The target was a STAS-like domain-containing protein from Bacillales, possibly a single domain of it: MDGRLLIVKDEVDSISFNRDGDVIFDLIFSAFKRNEKVIVSFEDIYAVNTSFVNSAFIELLEFFSFEEIMKNLKFINSTKQINSTIIKRFKTEVAEKEKLQTT

The starting binder was a nanobody: QVQLVESGGGLVQAGGSLRLSCAASGSDISINALGWYRQAPGKQRELVAAITILGGTNYADSVKGRFTISRDNAKNTVYLQMNSLKPGDTAVYYCNLLRKTRGQRDDYWGQGTQVTVSS

Backbone model:
């Protein structure tokens, strides 16, 4: 698996707030600016809320396309709940951005 | 601190071309997301074209195939090449820069440049 490893539990004390997501976002953003891929590990984390997911990952769509994010961002040691939350939020946000492009 | 200055607008006949420029200062465009928006009288501002930090582009359906966004990082300038112009493209065109700093996301806007397409 190609890319910089980012272990969420090592970077933040909790994942309950959007500011926790901002820490993760800043690390991903910095790597993407250098055209580096990121592998995010959810080791020892079993669920996330939408506030964290929005701040950490969904806001990348303001700076990168969904295609660029999918190419450069991977998740490991995840759970069904985490994957489902992330995927749902991305799908919703991409659909909203496509509506704005057609009007 | 961040300033965006648009230029290149004007009056053009339908079918013609214009190239808009947006010179940025106070921030490096190579590390920011950039876009062109337009606003016709009585309408909401709408996205025309965007270019990501990694060079990915997207366009409003109404301009696909006719407009091209690009950038020159060395000149700190973003461009909008507008071909096959239609009267419906008449609007004030605005440059947008989205900057991320630690814990903060800021939108910056230029003053706008008028594009008028006559039939």
């Amino acid at each position: 698996m190609d890319g910089r490893l980012l272990i969420v539990k090592d970077e933040v004390d909790s994942i309950s707030f959007n500011r926790d997501g901002d820490v993760i976002f800043d690390l991903i953003f910095s790597a993407f600016k250098r055209n580096e891929k990121v592998i995010v590990s959810f080791e020892d984390i079993y669920a996330v809320n939408t506030s964290f997911v929005n701040s950490a990952f969904i806001e990348l769509l303001e700076f990168f396309s969904f295609e660029e994010i999918m190419k450069n961002l991977k998740f490991i040691n995840s759970t069904k709940q985490i994957n489902s939350t992330i995927i749902k939020r991305f799908k919703t946000e991409v659909a909203e951005k496509e509506k704005l492009q057609t009007t | 601190q961040v300033q965006l200055v648009e230029s290149g607008g004007g009056l053009v006949q339908a079918g013609g071309s214009l190239r808009l420029s947006c010179a940025a200062s106070g921030s490096d465009i190579s590390i920011n997301a950039l876009g062109w928006y337009r606003q016709a009288p009585g309408k909401q501002r709408e996205l025309v074209a965007a270019i990501t930090i990694l060079g990915g582009t997207n366009y409003a359906d109404s301009v696909k195939g006719r407009f091209t966004i690009s950038r020159d990082n060395a000149k700190n300038t973003v461009y909008l090449q507008m071909n096959s112009l239609k009267p419906g493209d008449t609007a004030v065109y605005y440059c947008n820069l989205l900057r991320k700093t630690r814990g903060q996301r800021d939108d910056y806007w230029g003053q706008g440049t008028q594009v008028t397409v006559s039939s």

The site was a mostly helical patch where target F25, F29, F63 and F64 lay among the acidic D22, D26, E59 and E68. The nanobody met it with all three binding loops, CDR1, CDR2 and CDR3. Residues are numbered sequentially along each chain, not by an antibody scheme.

All structures and outcomes here were computed, not measured, with binding judged by how a predicted interface scored. Each variant was built on, and compared with, the best design so far, the incumbent.

L54V, in CDR2, scored far below the starting design. The leucine had rested against target F64 and E68, and with valine the nanobody could not be placed reliably. Valine is also hydrophobic, but it is shorter and branches nearer the backbone, so it may have lacked the reach.

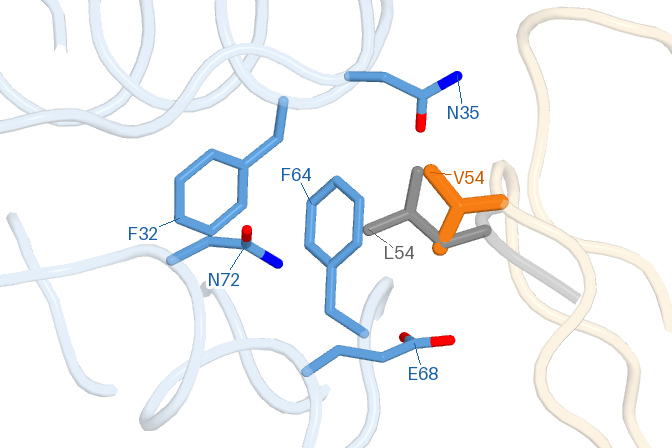
L54V, with the old side chain in gray, the new one in orange, and target F32, N35, F64, E68 and N72 in blue. In every panel, a dashed line is a polar contact in that particular model; a bond that most other predictions lack is treated as absent in the text.

K100N, in CDR3, was a predicted gain and became the incumbent. Lysine had formed a salt bridge with target D26 and lain along F25, F29 and F63. Asparagine kept only the contacts with F29 and F63, so the contacts alone did not explain the improvement.

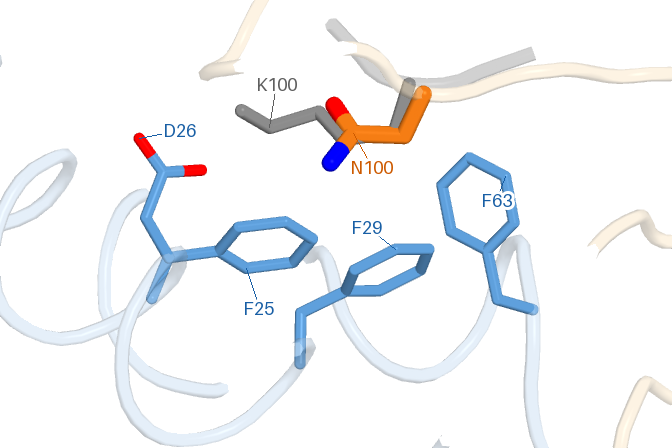
K100N beside target F25, D26, F29 and F63.

With I53T, in CDR2, the modelled interaction got much weaker. Isoleucine had nestled among target F29, K33, F63 and F64, with a backbone-to-backbone hydrogen bond to F63. No dependable complex emerged with threonine, whose smaller, more polar side chain probably suited this aromatic cluster poorly.

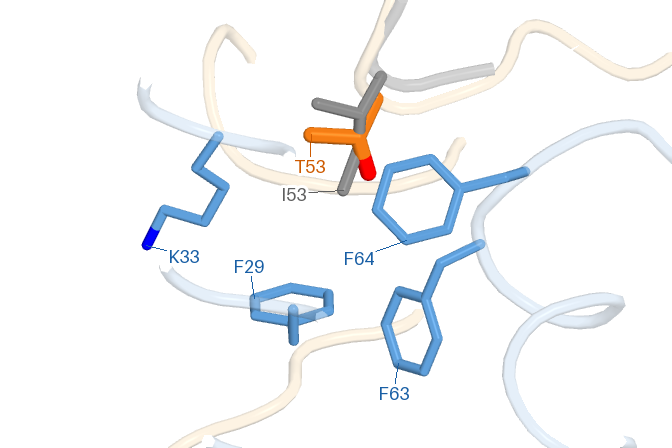
I53T among target F29, K33, F63 and F64.

G56S/D107S was favored by the calculation, and both substitutions were carried forward. In CDR2, S56 kept glycine's backbone hydrogen bond to target E68 and also leaned against that residue, while binder T52 stopped doing so. Binder N100 gained a hydrogen bond to target D26. Position 107, in CDR3, had no lasting target contact before or after, but the credit could not be assigned to either substitution alone.

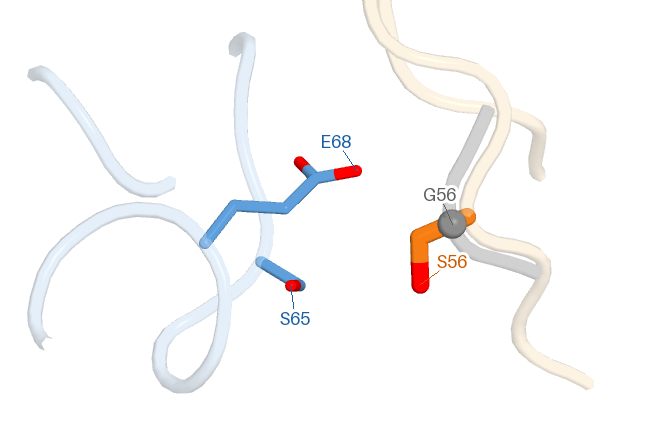
G56S next to target S65 and E68.

I53L/N100I brought a large predicted loss. Binder I53 had sat in the aromatic cluster and N100 had hydrogen-bonded to target D26, whereas the variant had no trustworthy placement. Leucine branches differently from isoleucine, and an isoleucine side chain at 100 cannot hydrogen-bond, so either change could have been responsible.

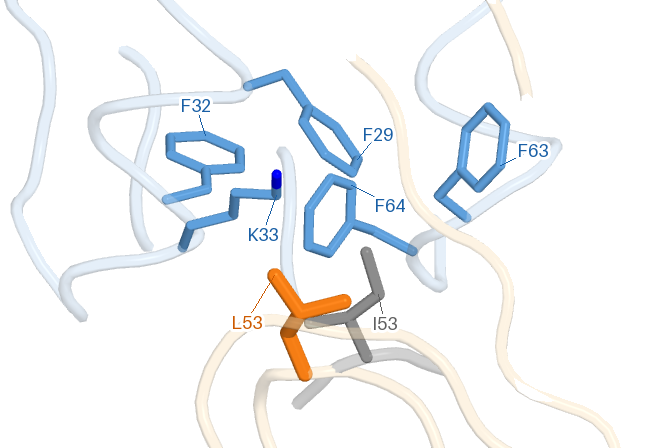
I53L with target F29, F32, K33, F63 and F64.

N100W/G103L, both in CDR3, scored above the incumbent and replaced it. Tryptophan retained the hydrogen bond to target D26 and the contacts with F29 and F63, while spreading over D22, F25 and D26. A broad ring bearing an NH donor plausibly suited this border between aromatic and acidic surfaces. L103 traded glycine's backbone hydrogen bond to target D26 for packing against D22 and D26, and binder R105 lost touch with target F25. The gain belonged to the pair.

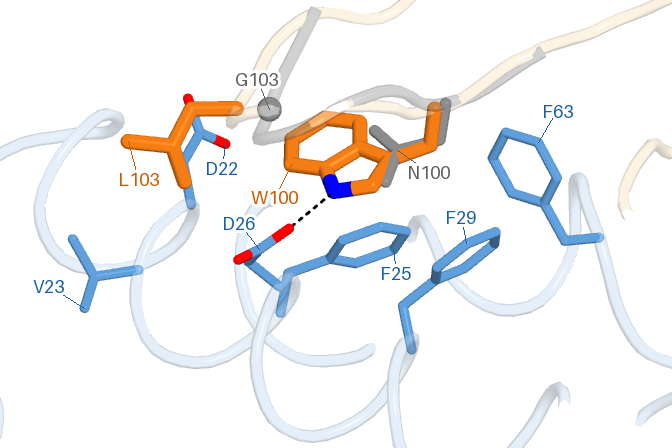
N100W/G103L against target D22, V23, F25, D26, F29 and F63.

W100R/L103G came out about level by the score, so the incumbent stayed. Arginine formed salt bridges with target D22, D26 and E59 while still lying against F25, F29 and F63, and G103 recovered its backbone hydrogen bond to D26. Charge pairing apparently offered a comparable way to engage this patch, which suggests that positive charge itself had not been the drawback of lysine at 100.

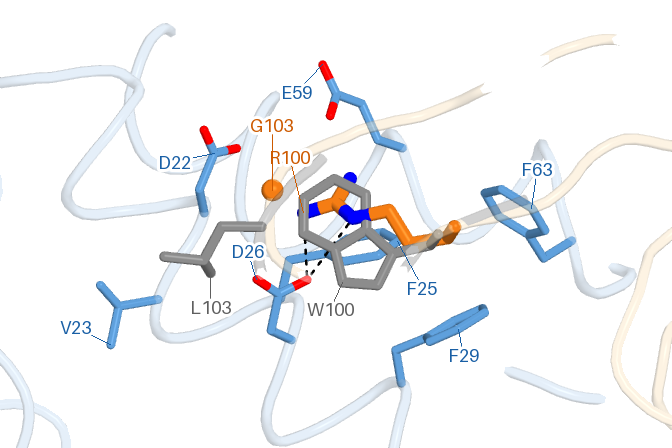
W100R/L103G with target D22, F25, D26, F29, E59 and F63.

The calculation strongly disfavored T52N/W100Y. In CDR2, T52 had touched target F63, F64 and S65 and hydrogen-bonded to E68, while W100 had spanned the aromatic and acidic border. The variant found no convincing binding position. Both substitutions kept the general chemistry but altered shape and hydrogen-bond geometry, which may have mattered at either site.

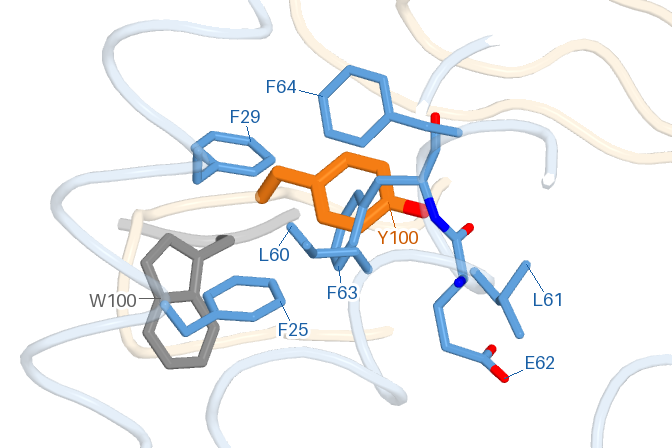
W100Y, with the variant laid onto the earlier design's pose, near target F25, F29, E62, F63 and F64.

G55L, in CDR2, was far inferior by the score. Glycine had only grazed target E68, yet leucine left the nanobody's placement uncertain. So faint a contact hardly explained the result, and the loop may instead have needed a backbone shape that glycine adopts easily.

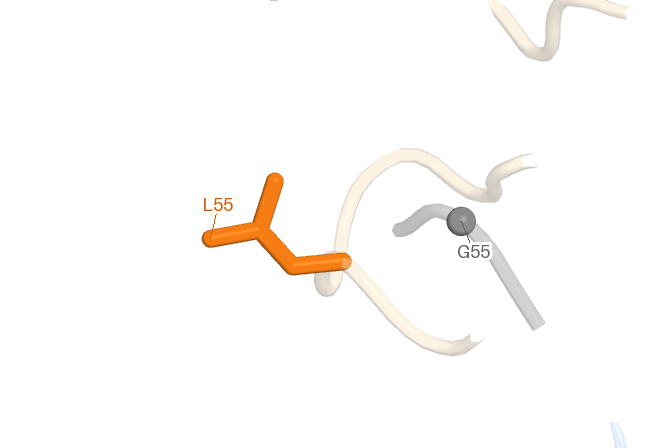
G55L, with no target residue close enough to be drawn.

G55Y also scored far below the incumbent. Tyrosine merely brushed target E68, as glycine had, but binder T52 lost its contact with target S65, and binder I53 lost its backbone hydrogen bond to target F63. This fitted the idea that a bulky residue at 55 disturbed the surrounding loop while adding little of its own.

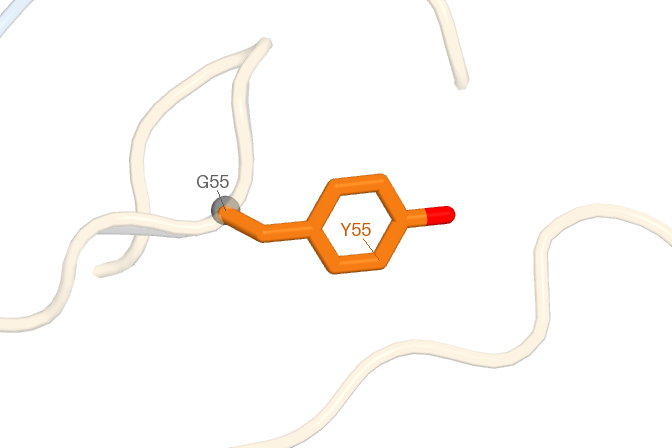
G55Y, with no target residue within drawing range.

L103N weakened the modelled interaction. Leucine had covered target D22 and D26, whereas asparagine reached only D22, and binder W100 also stopped pressing against D26. Leucine may therefore have helped seat the tryptophan as well as touching the target itself.

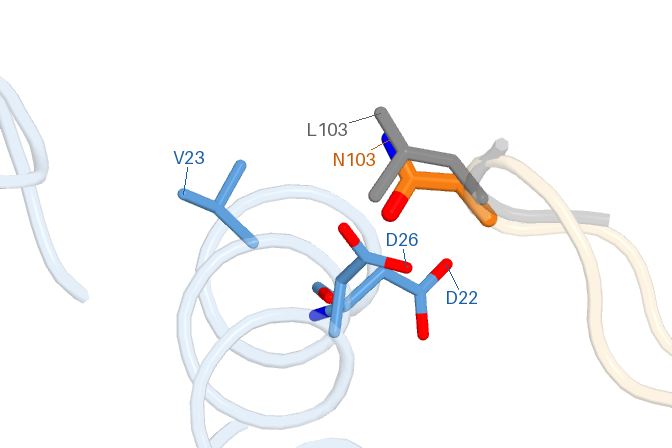
L103N beside target D22, V23 and D26.

T52V/S56Y, both in CDR2, produced a large predicted loss. Both original residues had hydrogen-bonded to target E68, S56 through its backbone, and the variant yielded no reliable complex. Valine resembles threonine in shape but lacks its hydroxyl, and tyrosine is much bulkier than serine. Lost polarity, crowding or both could have been the cause.

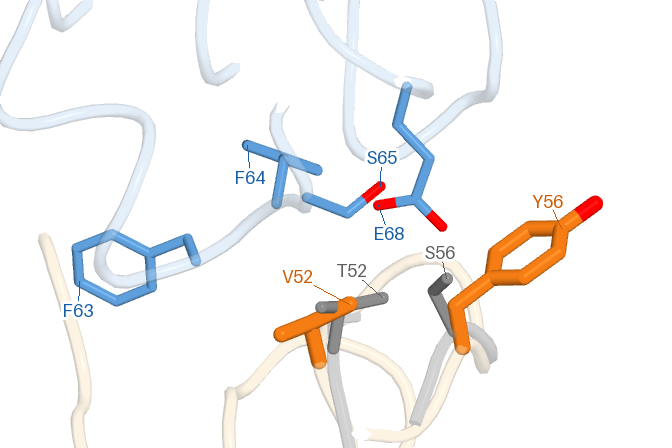
T52V/S56Y, with the variant laid onto the earlier design's pose, near target F63, F64, S65 and E68.

A33P/S56A was heavily disfavored by the calculation. Locally, little was lost: P33 in CDR1 still met target F63, and A56 kept the backbone hydrogen bond to target E68 and rested against it. Elsewhere, however, backbone hydrogen bonds vanished between binder I53 and target F63, and between the binder's framework residue D61 and target Q101. Proline's rigidity might have shifted the nearby backbone, though neither substitution was tested alone.

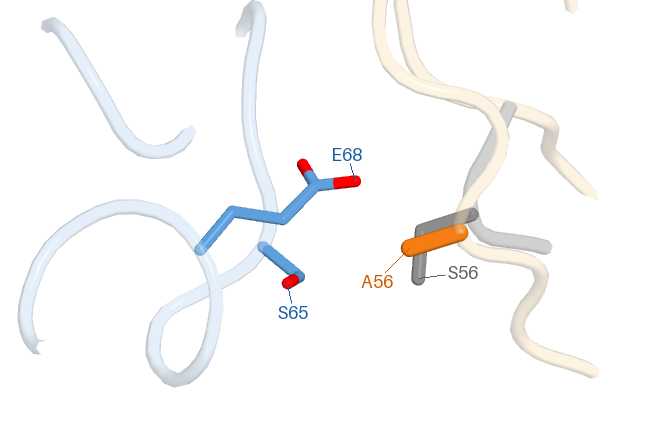
S56A next to target S65 and E68.

With A33R, the modelled interaction became far weaker. Alanine had sat against target F63, but arginine formed salt bridges with D22 and D26 and touched F25, with the nanobody bound in a different arrangement. The long side chain probably could not fit where alanine had been, and the new salt bridges did not make up for the move.

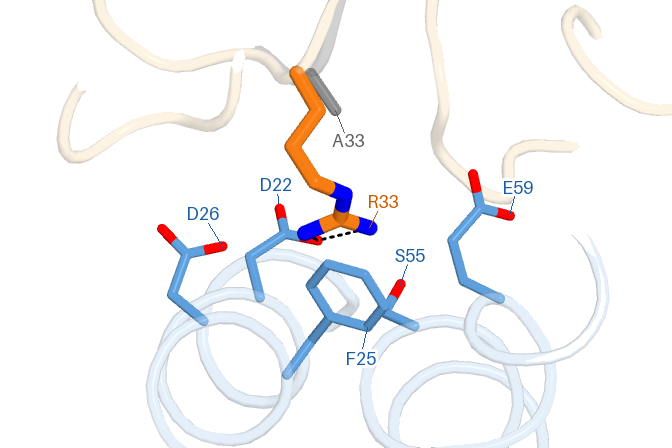
A33R, with the old binder laid onto the new pose, near target D22, F25, D26, S55 and E59.

I31S, in CDR1, left the score essentially unchanged and was not kept. Isoleucine had only skimmed target F29 in the incumbent, and serine made similarly faint contact with F29 and K33. This position appeared to be peripheral, with little need for a hydrophobic side chain.

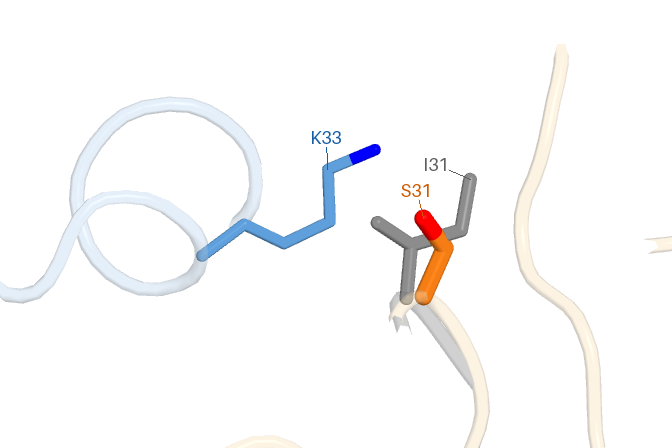
I31S near target K33.

N58K/W100K was markedly inferior by the score. In CDR2, K58 touched target Q101 without asparagine's hydrogen bond. K100 formed a salt bridge with target D26 and still met F25, F29 and F63, but lacked tryptophan's packing against D22 and D26. Binder D61 also lost its backbone hydrogen bond to target Q101 and its contact with T102, while binder L103 parted from target D26. With losses in separate regions, neither substitution could be singled out.

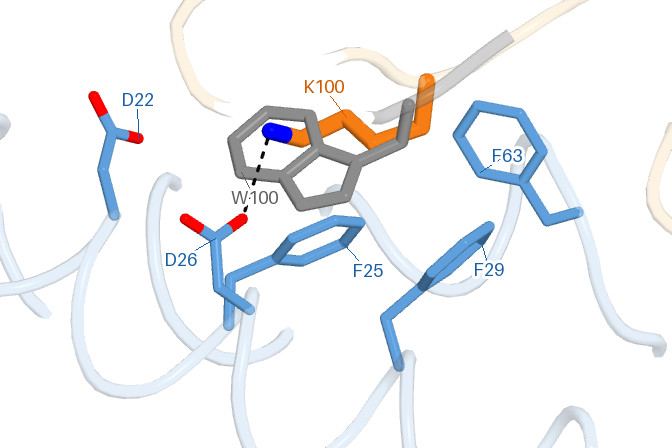
W100K against target D22, F25, D26, F29 and F63.

The best design overall carried G56S/K100W/G103L/D107S, scored far above the start and had a confidently predicted interface: QVQLVESGGGLVQAGGSLRLSCAASGSDISINALGWYRQAPGKQRELVAAITILGSTNYADSVKGRFTISRDNAKNTVYLQMNSLKPGDTAVYYCNLLRWTRLQRDSYWGQGTQVTVSS

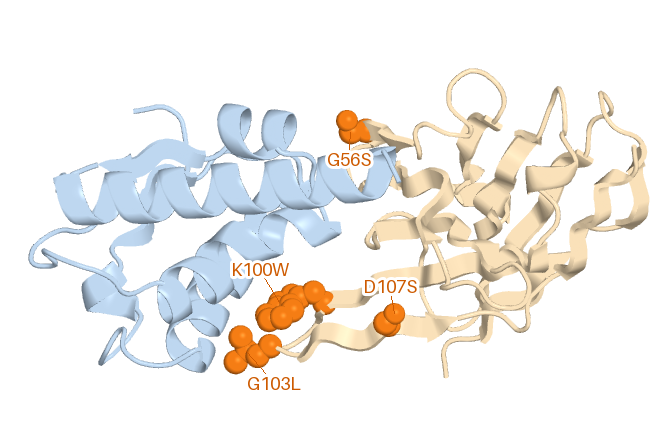
The whole final complex, with the target in pale blue, the binder in pale orange and the side chains that differ from the start as orange spheres.

Against this target, the predictions favored a closely fitted CDR2 over target F63, F64 and E68. That meant hydrophobic I53 and L54, glycine at 55, and small residues at 52 and 56, threonine and serine in the best design, hydrogen-bonded to target E68. A small A33, together with L98, lay against target F63. Around this core, binder N58 and D61 hydrogen-bonded to target Q101, and binder R105 paired with target E59.

In CDR3, the calculation preferred a residue at 100 that could engage the target's phenylalanines and acids at once: tryptophan with leucine at 103, or, about equally, arginine with glycine. It tolerated serine at 31. It argued against shrinking 53 or 54, adding bulk at 33 or 55, and placing asparagine at 103 beside W100. Variants that lost the backbone hydrogen bonds to target F63 or Q101 scored poorly, and extra salt bridges were no guarantee of a predicted gain.